# Editing a minibinder against a DUF5634 family protein

The target is a DUF5634 family protein from Amphibacillus.

Target sequence: MQQLYYADVHRHLANNLKQIQQQHQFEHLTIYEKNIENEILHLGYEIKRKQTTFRIYLRYLKLEQQSLLPFTPVWTCEKIEDNHLTKRGYDSFLEALLSINKQTYPSDKKQSS

Starting binder sequence: SIPARALRIIIRYARRLLEEPGIPRHPKDIIFVYGKAEEAYRQGVISEEEFEELASRLEELLANA

This is the structural model for those sequences.
């Protein structure tokens, strides 16, 4: 069982934030954190591009003493456009990140599951 | 080795995956949840009937992916 600590995961996201911003020049890039019923934690990034909001994150189970247990290696990308929310899963962070470019162009395509 | 409380939470997530439209059903998530349902059954967290129901529905989702 691979346990992590919240501080380590958050620090990793923070350390990579500037590099991601420099490489992709998003209008807005921040760390995204959402607690679900105080049991599940979503950790990743919130990104704005061309008036669309994306959230790319992994899901963790909250354990005692600020420990986290990852659910799966599947990265979730949420797209919020015109008050509509859609979700897609990706095998890697990079695939999720690159999908934002495709989803912000006129001929966006749905990723098959 | 996974605590029973953690398995109960994962099983609740599994039922949401099965019941809520619009939640993404990535094959790796389905496979992960299936394995945790097996572990929950082995640990006595869920009954054989509960496991068979979950397993059947998860297999159907995976086959239709």

All structures and outcomes described here are computed predictions, and none has been measured in an experiment.

1. What does S56A, in the binder's third helix, do? Predicted binding is essentially unchanged. The edit removes a hydroxyl group, but neither version settles reliably on the target, so there are no contacts to compare. The starting design remains the incumbent, the best design so far, on which the next round builds.

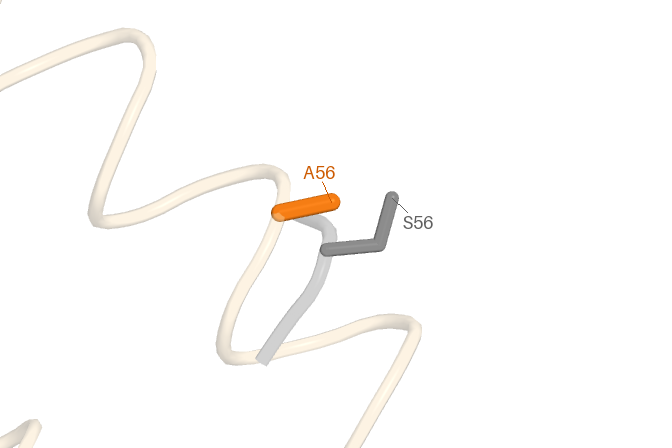
S56A, with no target residue near enough to draw; close-ups show old side chains in gray, new ones in orange and target residues in blue. These views use one predicted model apiece and draw its polar contacts as dashes; only those that persist from model to model count as bonds in the text.

2. How does the binder fare with A6V, in its first helix? This also leaves predicted binding about level. The larger valine grazes the target's L63, a marginal hydrophobic contact that brings no clear benefit. The edit is dropped.

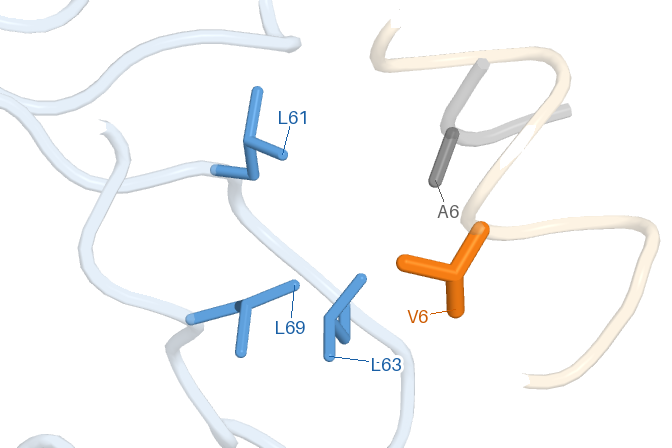
A6V, with target residues L61, L63 and L69.

3. What follows from H26N in a loop and D29G in the second helix? There is no real change in predicted binding. The binder gives up a ring and a negative charge, but its placement is uncertain both before and after, so the round says little about either position.

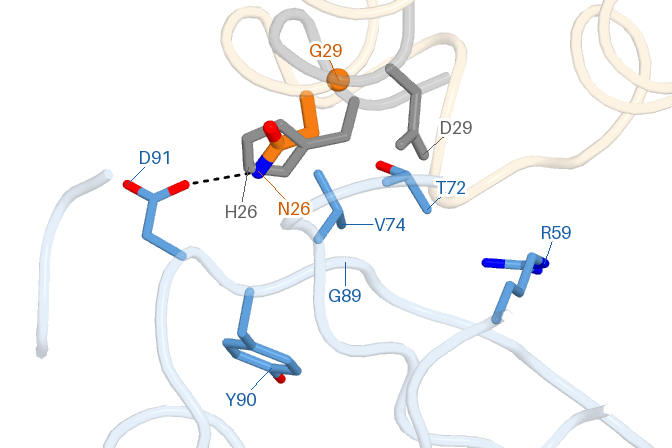
H26N and D29G, with target residues including R59, T72, V74 and D91.

4. What happens with I2R in the first helix, P21E and R25A in the loop, and I30V in the second helix? Predicted binding is improved, and all four edits enter the incumbent. The binder now takes a defined position, although none of the new residues holds a stable contact with the target. The effect may be indirect, through shape or charge distribution, and no single edit can be credited.

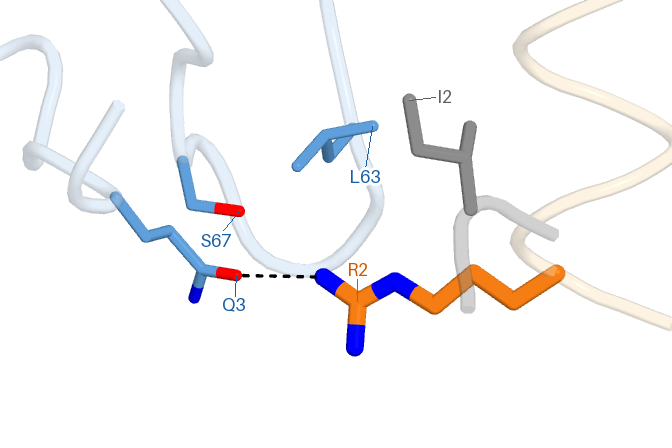
I2R, with target residues Q3, L63 and S67 and the old binder laid onto the new pose.

5. What about R5Y, A6G and L17R in the first helix, with P24K in the loop? Together they greatly reduce predicted binding. In the incumbent, R5 forms a salt bridge with target E64, while A6 brushes target L61, and L17 and P24 brush target R59. The variant has no reliable placement. Losing the bridge, loosening the helix with glycine and setting positive charges beside R59 could each contribute.

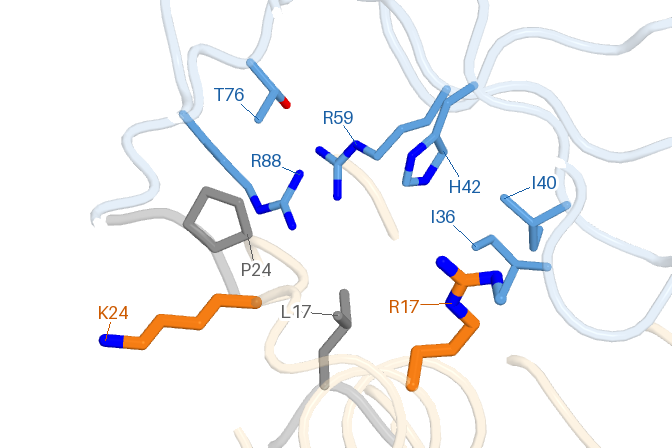
L17R and P24K, with target residues including I36, R59 and T76.

6. What does A6L do on its own? Predicted binding is greatly improved, and this becomes the incumbent. Alanine only grazes target L61, whereas leucine rests against target L63. Binder I10 takes over from I9 in packing against L61, and binder V33 gains contact with target F71. The longer hydrophobic side chain probably seats the helix better on these strand residues.

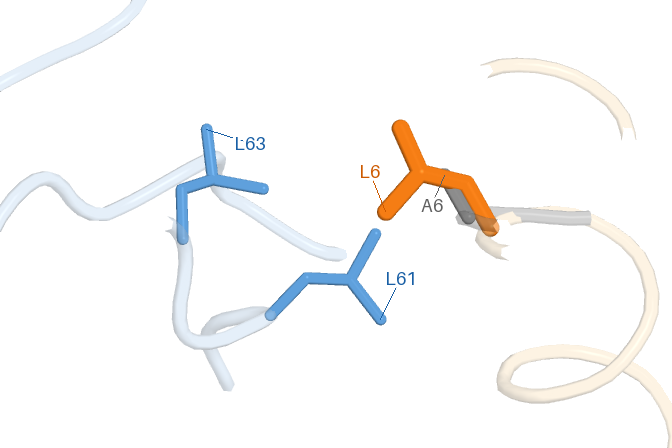
A6L, with target residues L61 and L63.

7. How does K36L, in the second helix, compare? It sharply reduces predicted binding. Binder K36 has no lasting target contact, yet with leucine there the binder loses its defined placement. The contacts do not explain why.

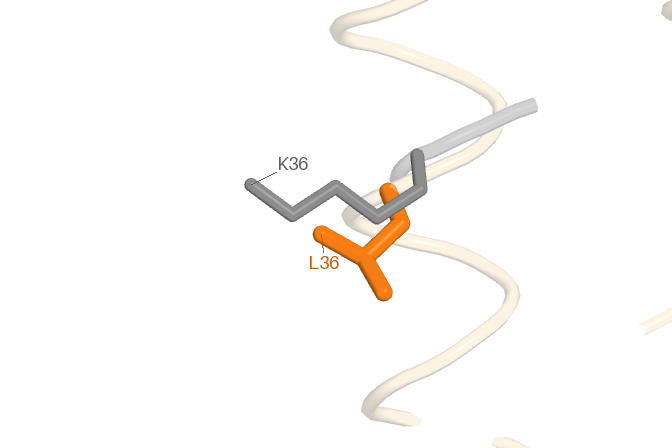
K36L, with no target residue near enough to draw.

8. What if K36L comes with L6A? Predicted binding is again much reduced. Binder position 6 trades its packing against target L63 for a glancing touch on E39. Binder I9 and R12 shift from target I40 and E39, respectively, to E37, suggesting that the first helix slips. Since K36L is costly alone, the loss cannot be assigned to L6A.

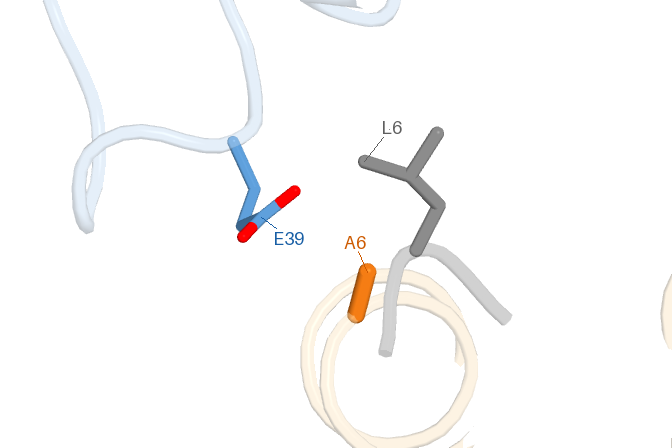
L6A, with target residue E39 and the old binder laid onto the new pose.

9. What comes of R12Y and R16M in the first helix, with D29V and F32Y in the second? The result is a large reduction in predicted binding. The incumbent's R12, R16 and D29 form salt bridges with target E39, E37 and R59, respectively, and its F32 lies against target F71 and T72. The variant sits differently, with Y32 hydrogen bonding to target E39 and V29 against target L69 and F71. The lost charge pairs plausibly help to orient the binder.

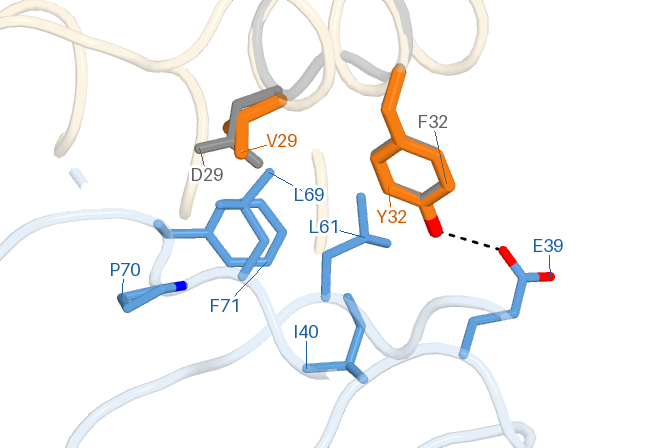
D29V and F32Y, with target residues including E39, L69 and F71 and the old binder laid onto the new pose.

10. How does R15E, in the first helix, combine with K36L? The pair strongly reduces predicted binding. Neither position holds a target contact before or after. Binder L6 gains packing against target L61, but binder I9 and R16 lose theirs against target I40 and I36. With K36L present, the part played by the charge reversal is unclear.

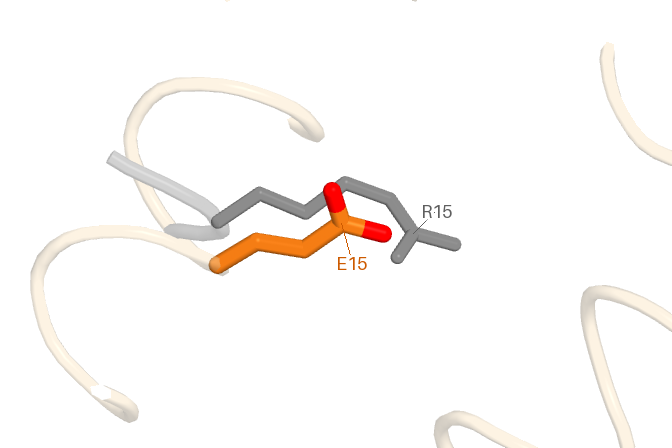
R15E, with no target residue close enough to show.

11. What is the effect of R2I, H26Y, D29L and F32V together? Predicted binding is heavily reduced, and no dependable pose remains. Binder R2 only skims the target, but the others are closely engaged. The loop's H26 lies against target V74, G89 and Y90 and hydrogen bonds to D91. Binder D29 pairs with target R59 and hydrogen bonds to T72, while binder F32 meets target F71. Disrupting this cluster is a likely cause, though no edit is isolated.

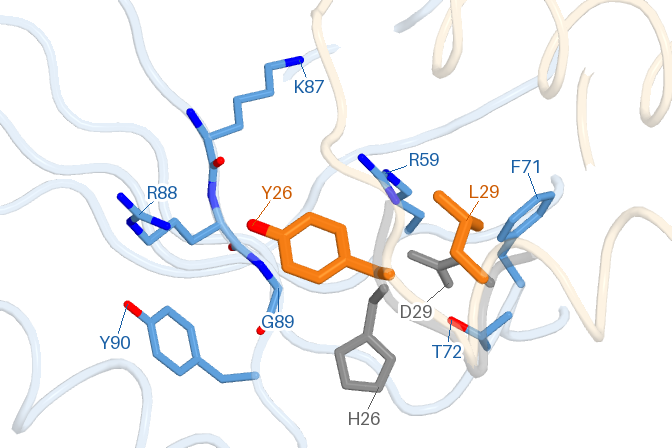
H26Y and D29L, with target residues including R59, T72, G89 and Y90 and the variant laid onto the earlier pose.

12. Where does R15E lead when joined by the loop edit S47T? It leads to much reduced predicted binding. Neither site engages the target in either version, but binder R12 loses its bridge to target E39, and binder R16 leaves target I36. Reversing a charge near these arginines may disturb them, although S47T cannot be excluded.

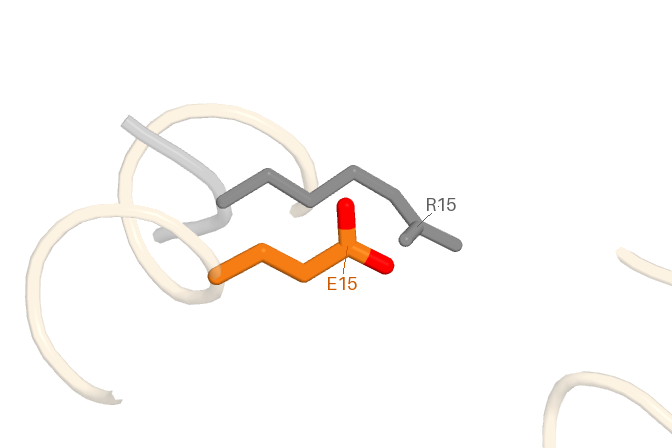
R15E, with no target residue within drawing range.

13. What do the first-helix edits E2R's way round reversed, that is R2E, and I9V do? They improve predicted binding, and both pass into the incumbent. Binder V9 keeps isoleucine's packing against target E39 and I40 with a smaller side chain, and binder E2 grazes target L63 as arginine does. Binder Y13 loses a hydrogen bond to target R59. These contacts offer no clear reason for the gain.

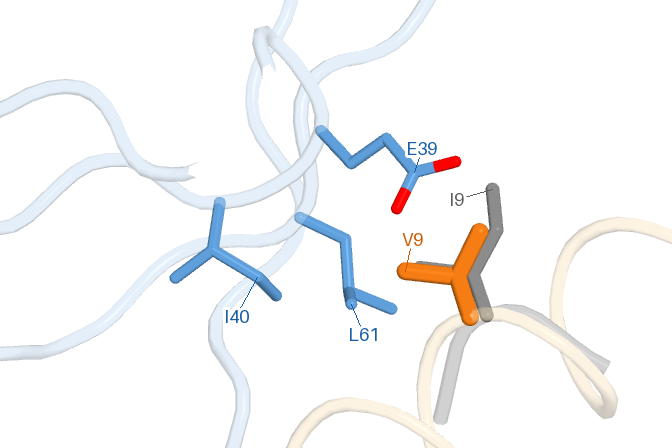
I9V, with target residues E39, I40 and L61.

14. How does E2R fare alongside Q43E, in the second helix? Predicted binding is reduced. Binder R2 gains a salt bridge with target E64, but binder V9 loses its packing against target I40, and position 43 holds no target contact either way. An added salt bridge does not guarantee a better design.

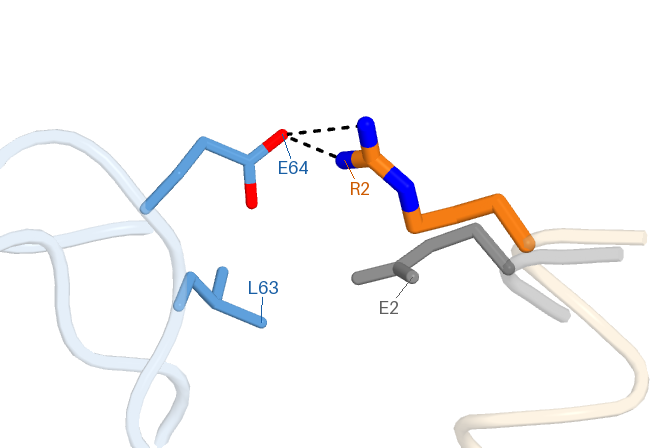
E2R, with target residues L63 and E64.

15. And E2R with L6A? This combination greatly reduces predicted binding. Binder R2 again pairs with target E64. Position 6 gives up target L63 and only brushes L61, which binder V9 now lies against. Losing the leucine probably matters, in line with round 6, but the two edits are not separated here.

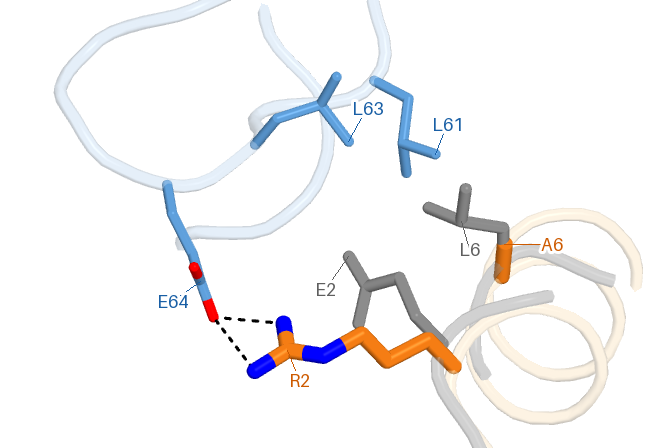
E2R and L6A, with target residues L61, L63 and E64.

16. What does R12H do alone? Predicted binding is steeply reduced. The binder's salt bridge to target E39 gives way to a hydrogen bond with E37, and binder P24 comes against target R59. Histidine is shorter and mostly neutral, so this acidic patch appears to favor arginine's reach and charge.

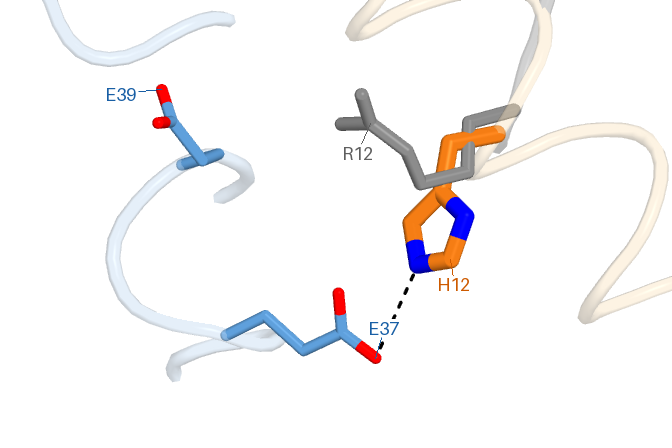
R12H, with target residues E37 and E39.

17. What does E2R do by itself? It causes a large reduction in predicted binding. Binder E2 lightly touches target L63, while this arginine finds no stable partner. Glutamate is therefore favored in this background, which suggests that it contributes to the gain in round 13. So faint a contact does not explain the preference.

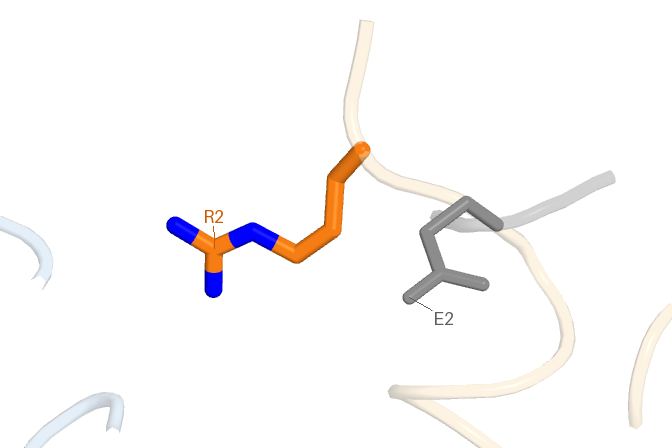
E2R, with the old binder laid onto the new pose and no target residue near enough to draw.

18. How does the binder respond to L6A with V9I? Its predicted binding is greatly reduced. Binder I9 covers target L61 as well as E39 and I40, but position 6 loses target L63, and binder I10 loses L61. Extra bulk at position 9 apparently cannot replace the leucine.

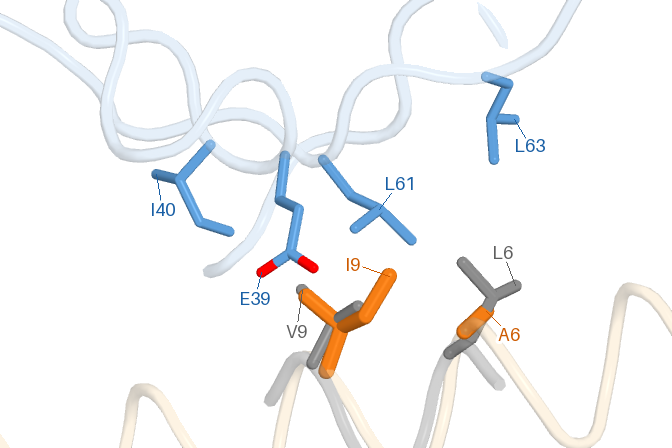
V9I and L6A, with target residues E39, I40, L61 and L63.

The best design overall is the incumbent from round 13. It differs from the start by I2E, A6L, I9V, P21E, R25A and I30V, with greatly improved predicted binding and a confidently modelled interface.

Final binder sequence: SEPARLLRVIIRYARRLLEEEGIPAHPKDVIFVYGKAEEAYRQGVISEEEFEELASRLEELLANA

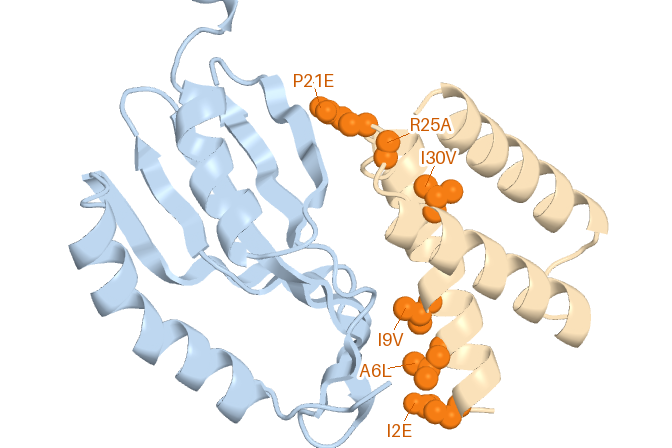
The final complex, with the target pale blue, the binder pale orange and side chains that differ from the start as orange spheres.

The predictions favor a binder that covers the target's hydrophobic strand and loop residues and matches the charges around them. On the first helix, that means leucine at position 6 against target L63, with V9 against target E39 and I40, and I10 against target L61. Binder Y13 lays its ring against target I40, R59 and F71 and hydrogen bonds to H42. Long, positive side chains at positions 12 and 16 pair with target E39 and E37, although R16 also lies near the like charge of target K34.

In the loop and second helix, binder H26 and K28 supply polar partners for target D91, and the acidic D29 pairs with target R59. Binder F32 and V33 provide hydrophobic cover for target F71. Positions 16, 26, 29 and 32 are edited only in groups, and 10, 13, 28 and 33 not at all, so their needs are less certain.

Single edits give the firmest support to the binder's E2, L6, R12 and K36. The predictions disfavor shrinking L6 to alanine, removing the paired charges, and placing arginine at position 2 or leucine at position 36, even though those two sites show little or no target contact in the final design.